Researcher: The site on this redox-active protein from Verrucomicrobiota is mostly helical, with acidic side chains close to hydrophobic patches and exposed backbone. How can a nanobody satisfy the polar groups while covering the greasy ones?

The target is: MKTHAQSVFRRAPERLNCAQAVLDAYQAVTGRHVAPVADFEPLGGGRAPGGECGALHAACLAAPASAATIRASFAAHAGSTLCRPLKQELRFPCTECVELAADLLTQTGDVSPSSITVSS

The starting nanobody is: EVQLLESGGGLVQPGGSLRLSCAASGRDTSIKDMGWFRQAPGKGREFVATIIWGTGRTYYGDSVKGRFTISRDNSKNTAYLQMNSLRAEDTAVYYCAAAKRYYINPDKEEAYDYWGQGTQVTVSS

Here is the predicted structure of the unmutated complex.
Amino acid sequence: MKTHAQSVFRRAPERLNCAQAVLDAYQAVTGRHVAPVADFEPLGGGRAPGGECGALHAACLAAPASAATIRASFAAHAGSTLCRPLKQELRFPCTECVELAADLLTQTGDVSPSSITVSS
Amino acid sequence: EVQLLESGGGLVQPGGSLRLSCAASGRDTSIKDMGWFRQAPGKGREFVATIIWGTGRTYYGDSVKGRFTISRDNSKNTAYLQMNSLRAEDTAVYYCAAAKRYYINPDKEEAYDYWGQGTQVTVSS
């Protein structure tokens, strides 16, 4: 999963952003369709709700039942879930965010289409 | 391949200090986490400490928190474990471990892909 996400992140011909790269890799590896990759374009570049890391946000949308676990582990490794602190204070680059999000997403395993949930 | 070489173990009196080093070598040294586990005689491996390589964030087992400090030198691909206020129950073989990928639970053995040979730490009067 992370190898695919890295291969499409900012690379021709598509030049996908961090959120798109994670979604594209998830769909290619699992065969599950969450959304068109184009629909995740607005989630990159710090534009995800609350300023969340776009790679993290994409992983949480792809595996909603595991979103809390993904967020907690992402914060444990990177020090924040937020794009600005990750780049400015923690020196955790977008390429690492994509890799981290992809690695965590592969470990949740359960990617049921009914994974839309109302709470933790 | 990555090889881990531990050093700094030995015999020390209670209340004393030791500093362990773990040097990572090999051409593919893209390490995500590096940490220490220990195994006392007749016991399973216990998590001691880990450092996230990119950020320097540190995590400690409850039994060593406040006494041990993990640090890194990125230029040498080396992690250090400063062990202070040593106690008899700290006697164990200490193993360095390194991860090439991120795991949900970095305090678990399965998070680590590479292991050192171990270095003996003995705390005795």

Modeller: Every structure and outcome here is a computed prediction, not a measurement. Numbering runs sequentially along each chain, without an antibody scheme.

At the start, K32 in the binder's CDR1 forms salt bridges with the target's E96 and E99. CDR2 meets the target's A76 to G79 stretch and F92, while CDR3 lies against helical residues including S73, H77 and Q107. Each mutant is compared with the parent, the best design so far.

Researcher: Does I104V, in CDR3, improve binding?

Modeller: No, predicted binding is neither better nor worse, so the parent stays. The binder's I104 rests against the target's T69, S73 and Q107, with backbone hydrogen bonds to the latter two. Valine, a carbon shorter, keeps only the Q107 interactions, and the binder's P106 leaves target H77. The extra reach appears dispensable.

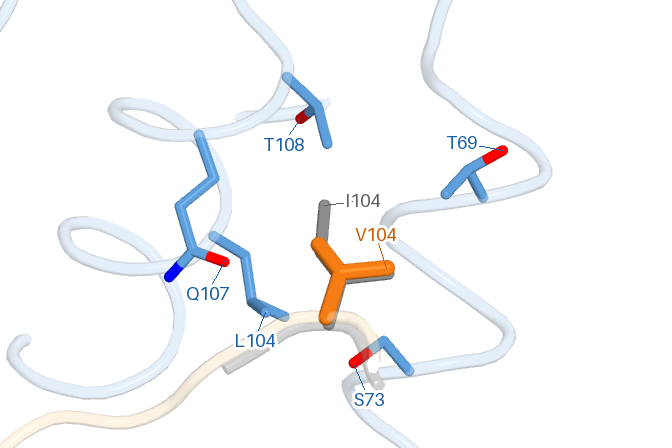
I104V near the target's T69, S73 and Q107, with the old side chain gray, the new one orange and target residues blue. Only one of the repeated predictions is pictured each time, with dashes for its possible hydrogen bonds; the text goes by what most predictions agree on, which may be fewer bonds.

Researcher: Will the target be bound less tightly after Y102L, also in CDR3?

Modeller: Yes, far less tightly by prediction, and leucine is rejected. The binder's Y102 nestles among the target's H77, E99, L100 and D103, hydrogen-bonds to E96, and bonds through its backbone to D103 and Q107. With leucine, no reliable binding arrangement emerges. Tyrosine probably suits this mixed surface by offering both a broad ring and a polar tip.

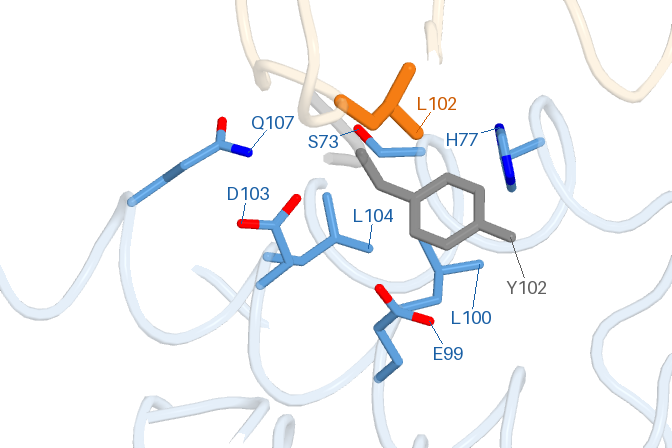
Y102L with the target's H77, E99, L100 and D103.

Researcher: Evaluate its CDR3 neighbour, R101L: better binder, worse or equivalent?

Modeller: A worse binder, as modelled, so arginine stays. It only grazes the target's K2 and D103, whereas leucine settles against both. Meanwhile, the binder's R57 leaves target G79, and its I104 loses the backbone bond to target S73. A hydrocarbon side chain may be a poor partner for those charged neighbours, despite the closer contact.

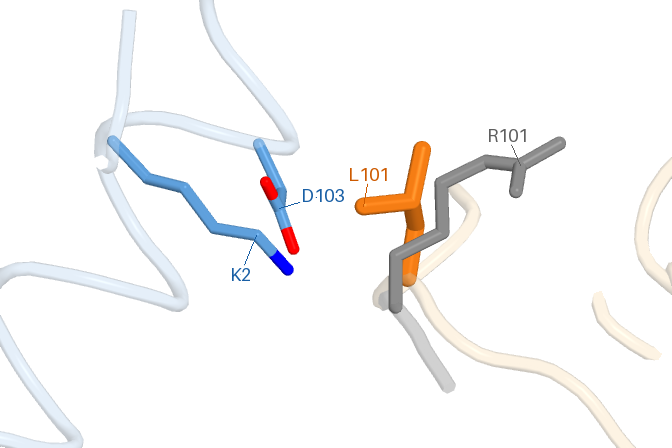
R101L beside the target's K2 and D103.

Researcher: Is the CDR3 swap Y103P better, worse or a tie?

Modeller: A predicted tie, leaving the parent unchanged. The binder's Y103 leans on the target's Q107 and makes a backbone bond to H77. Proline keeps that bond, adds one to S73 and rests against H77 instead. The binder's I104 gains contact with target L104, while CDR2 loses some of its hold. The backbone seems to matter more here than the aromatic ring.

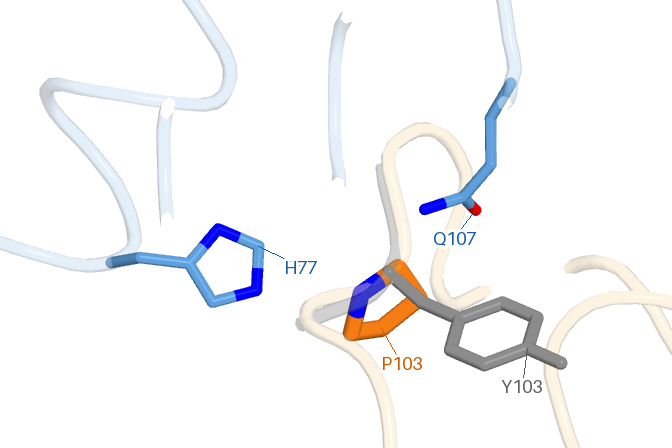
Y103P with the target's H77 and Q107.

Researcher: Is I52L/Y59V/Y102K, spanning CDR2 and CDR3, predicted to improve on the parent?

Modeller: No, it is a predicted step backward, and none of it is kept. L52 adds the target's A76 to its H77 contact, but V59 loses tyrosine's contact and hydrogen bond with A76. K102 forms salt bridges with target E96 and E99 while losing D103. Matching the acidic patch with a positive charge does not rescue this combination, though no single swap can be blamed.

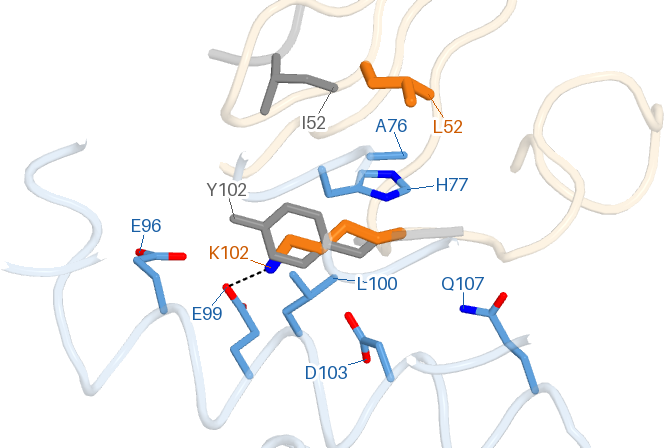
Y102K and I52L near the target's A76, H77, E96 and E99.

Researcher: Is G54Y, in CDR2, likely to strengthen binding?

Modeller: Yes, likely, according to the predictions, and this mutant becomes the parent. Glycine has no lasting contact with the target, whereas tyrosine reaches its F92, P93 and E96. The binder's Y102 gives up contact with target E99. The gain plausibly comes from covering phenylalanine and proline surfaces that glycine, lacking a side chain, cannot reach.

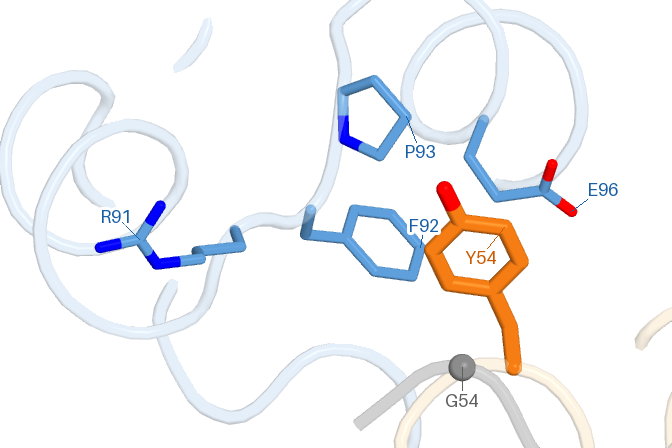
G54Y with the target's R91, F92, P93 and E96.

Researcher: Does T55N/R101S/Y102F, in CDR2 and CDR3, represent an improvement?

Modeller: No, a large predicted regression, so it is discarded. In the parent, T55 bonds to the backbone of target H77 and touches A78 and F92, while the binder's R101 is peripheral. The mutant finds no dependable placement. Phenylalanine lacks the hydroxyl that Y102 can offer target E96, a possible cause, but the accompanying swaps prevent a firm attribution.

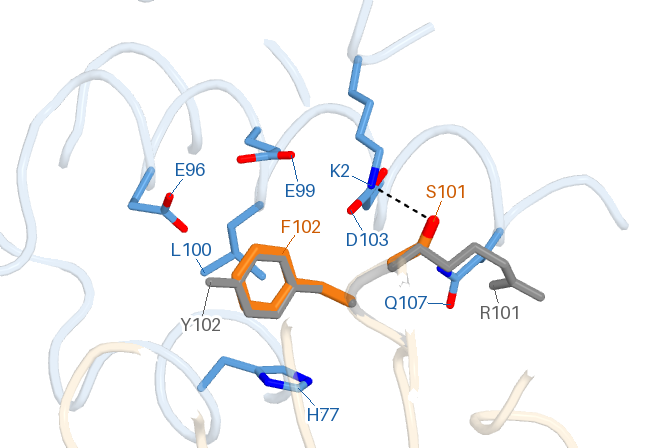
Y102F and R101S near the target's K2, H77, E96 and D103.

Researcher: Will R57N, in CDR2, loosen binding?

Modeller: No, the target is predicted to be held about as tightly, and the parent stands. Asparagine preserves arginine's hydrogen bond to the backbone of target A76 but loses the G79 contact, while the binder's Y102 regains target E99. A neutral hydrogen-bond donor appears sufficient here.

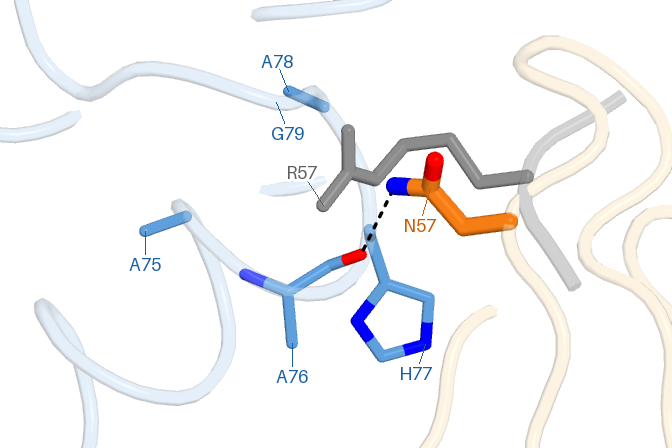
R57N beside the target's A76, A78 and G79.

Researcher: How does Y54H/K100S/Y103L, across CDR2 and CDR3, compare?

Modeller: Equivalent in the predictions, so it is not adopted. H54 keeps the target's F92, trading P93 and E96 for A78 and a bond to the L90 backbone. S100 retains lysine's backbone bond to target K2, which needs no particular side chain. L103 loses target Q107 and moves its backbone bond from H77 to S73. Another ring may serve at binder position 54, though the swaps could be offsetting each other.

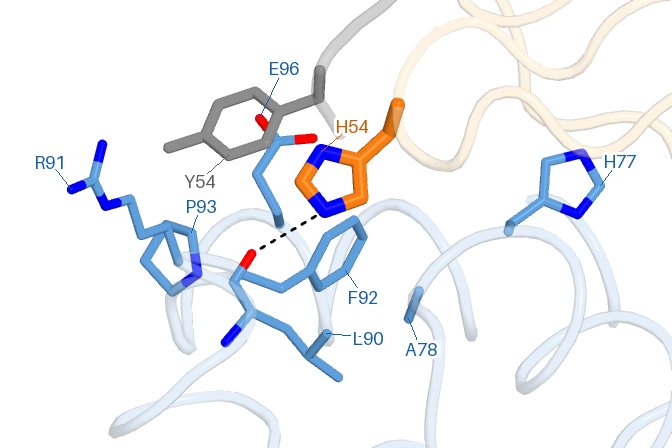
Y54H with the target's A78, L90, F92 and P93.

Researcher: Better, worse or a tie for P106L, in CDR3?

Modeller: Better, as computed, making it the new parent. Proline by now only brushes the target's H77, whereas leucine lies against it. The binder also repositions: Y54 gains a bond to the backbone of target R91 but leaves E96, and T55 loses target F92 and its bond to H77. Better hydrophobic contact or a less constrained loop could explain the gain.

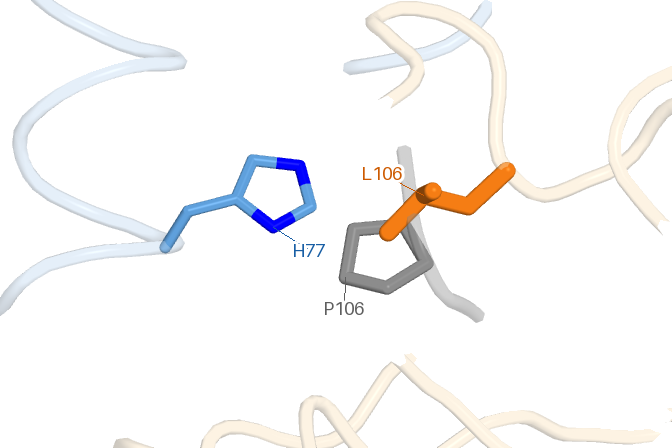
P106L beside the target's H77.

Researcher: Is Y102H/N105L/L106E, all in CDR3, expected to beat the parent?

Modeller: No, it is predicted to be a long step backward and is dropped. No convincing complex forms. Histidine shortens the reach of the binder's Y102, glutamate puts a charge where leucine meets target H77, and L105 replaces an asparagine that only skims target S112 and I116. Any of these could contribute.

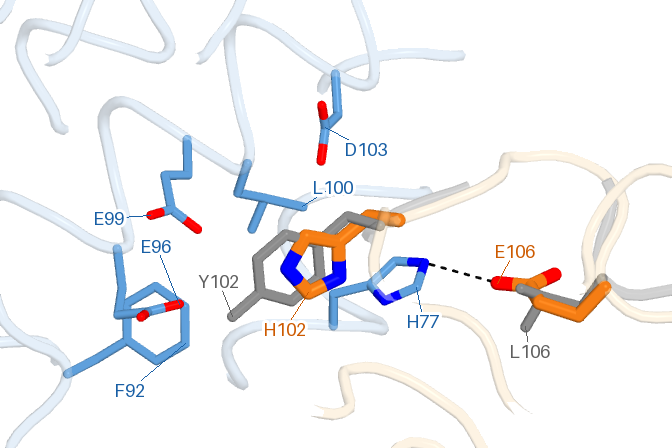
Y102H and L106E near the target's H77, E96, E99 and D103.

Researcher: Is N105E/D107T/A111N, again in CDR3, likely to strengthen binding?

Modeller: Yes, the predictions favor it, and all three swaps pass into the parent. The binder changes its seating, with E105 lightly touching target Q107 instead of S112 and I116. T107 loses aspartate's faint contact with target S115, and binder position 111 stays off the target before and after. These contacts do not explain the gain, and no swap can take individual credit.

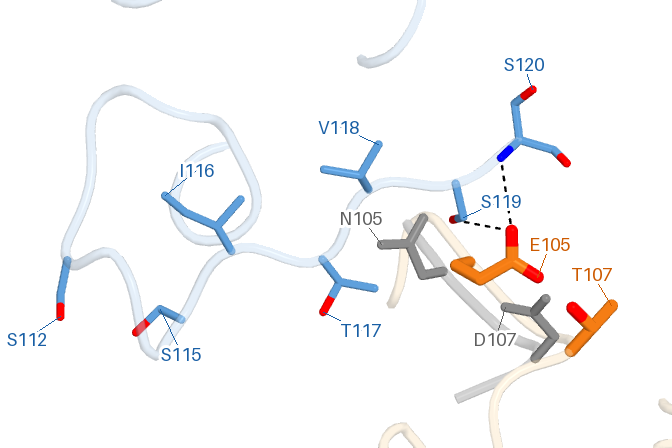
N105E and D107T with the target's S112, S115 and I116.

Researcher: Does K108P, in CDR3, improve on that?

Modeller: No, it is a predicted regression, so lysine remains. Neither residue holds a contact with the target, yet CDR2 rearranges. The binder's Y54 loses its bonds to the backbone of target L90 and R91, gaining P93 and E96 contacts, and its I52 leaves target A76. Proline may restrict CDR3 in a way that alters how the whole binder sits.

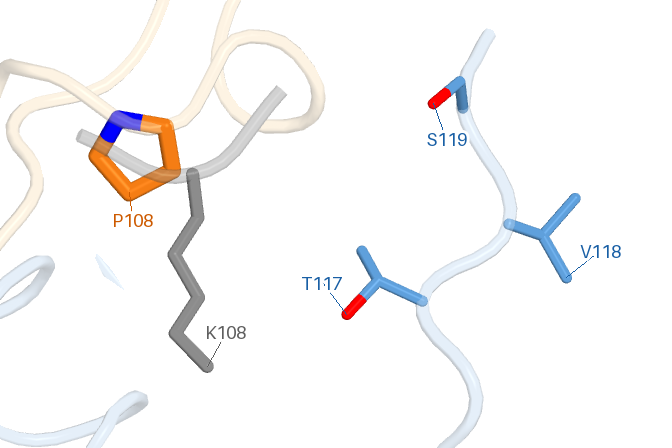
K108P with the target's T117, V118 and S119.

Researcher: Will the target be held less tightly with the CDR3 swap K100S alone?

Modeller: No, about equally tightly in the model, and the parent is retained. Lysine and serine both make only glancing contact with the target's K2 and E99. The binder's positive charge here seems to contribute little, even with an acid nearby.

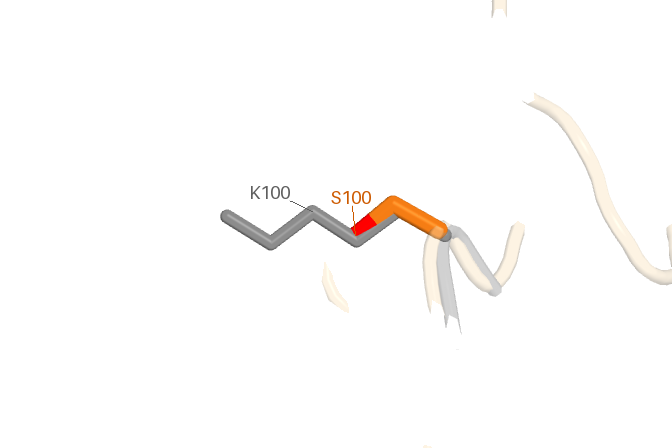
K100S, with no target residue close enough to be drawn.

Researcher: Evaluate K32Y/R57Y/Y102N, which touches every CDR.

Modeller: A far worse binder by prediction, and it is set aside. Y32 gives up lysine's salt bridges to the target's E96 and E99, while Y57 keeps the A76 contact. N102 bonds to target H77 and retains its backbone bonds, but no longer reaches E96 or E99. The binder shifts, and Y54 loses its bonds to target R91 and F92. Abandoning the acidic pair is a plausible cause, although the swaps are not separated.

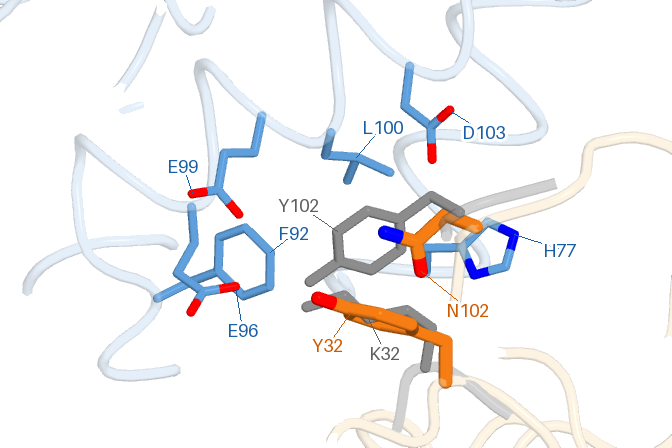
Y102N and K32Y near the target's H77, E96 and E99.

Researcher: Would you tag K108R, in CDR3, as better, worse or a tie?

Modeller: A computed tie, so the parent stays. Arginine, like lysine, makes no persistent target contact. Both are flexible and positive, which fits the idea that proline's cost comes from its backbone constraint, though lost charge is not excluded.

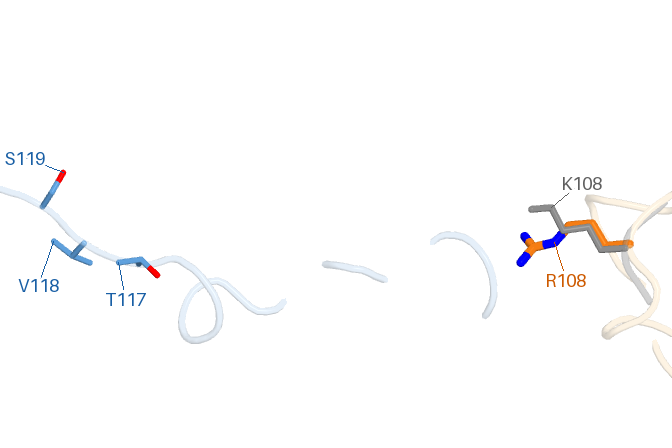
K108R with the target's T117, V118 and S119.

Researcher: Which design is best overall?

Modeller: The one carrying G54Y/N105E/P106L/D107T/A111N. It is predicted to bind far better than the start, with a confidently modelled interface.

Its sequence is: EVQLLESGGGLVQPGGSLRLSCAASGRDTSIKDMGWFRQAPGKGREFVATIIWYTGRTYYGDSVKGRFTISRDNSKNTAYLQMNSLRAEDTAVYYCAAAKRYYIELTKEENYDYWGQGTQVTVSS

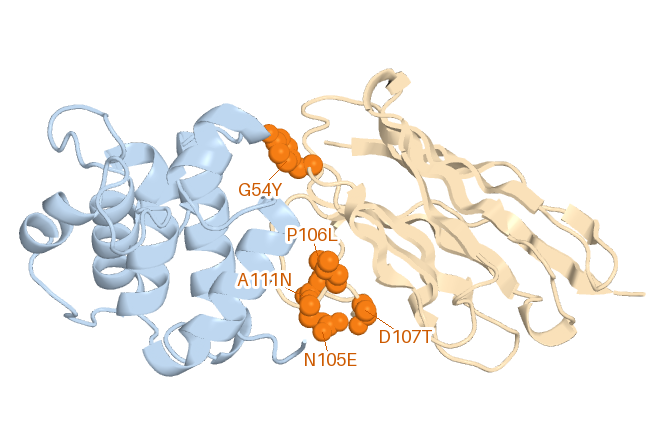
The whole final complex, with the target pale blue, the binder pale orange and side chains that differ from the start as orange spheres.

Researcher: So what does this target want from a binder?

Modeller: The predictions favor tyrosine at binder position 102, covering the target's H77 and L100 while bonding to E96. Every mutant replacing it fares worse, though only leucine is tested alone. They also favor a ring at 54 against target F92, where the final tyrosine bonds to the L90 to F92 backbone. Leucine is preferred to proline at 106, although its H77 contact is not prominent in the final complex.

Around these, the favored design keeps K32 paired with target E96 and E99, and R101 with target D103. Its I52 and T55 cover the target's A76 to A78 stretch, and the backbone at binder positions 102 to 104 bonds to target H77, D103 and Q107. The E105, T107 and N111 swaps are supported only as a set. Binder positions 57, 100, 103 and 104 tolerate some variation, but the predictions argue against leucine at 101, proline at 108 and giving up Y102.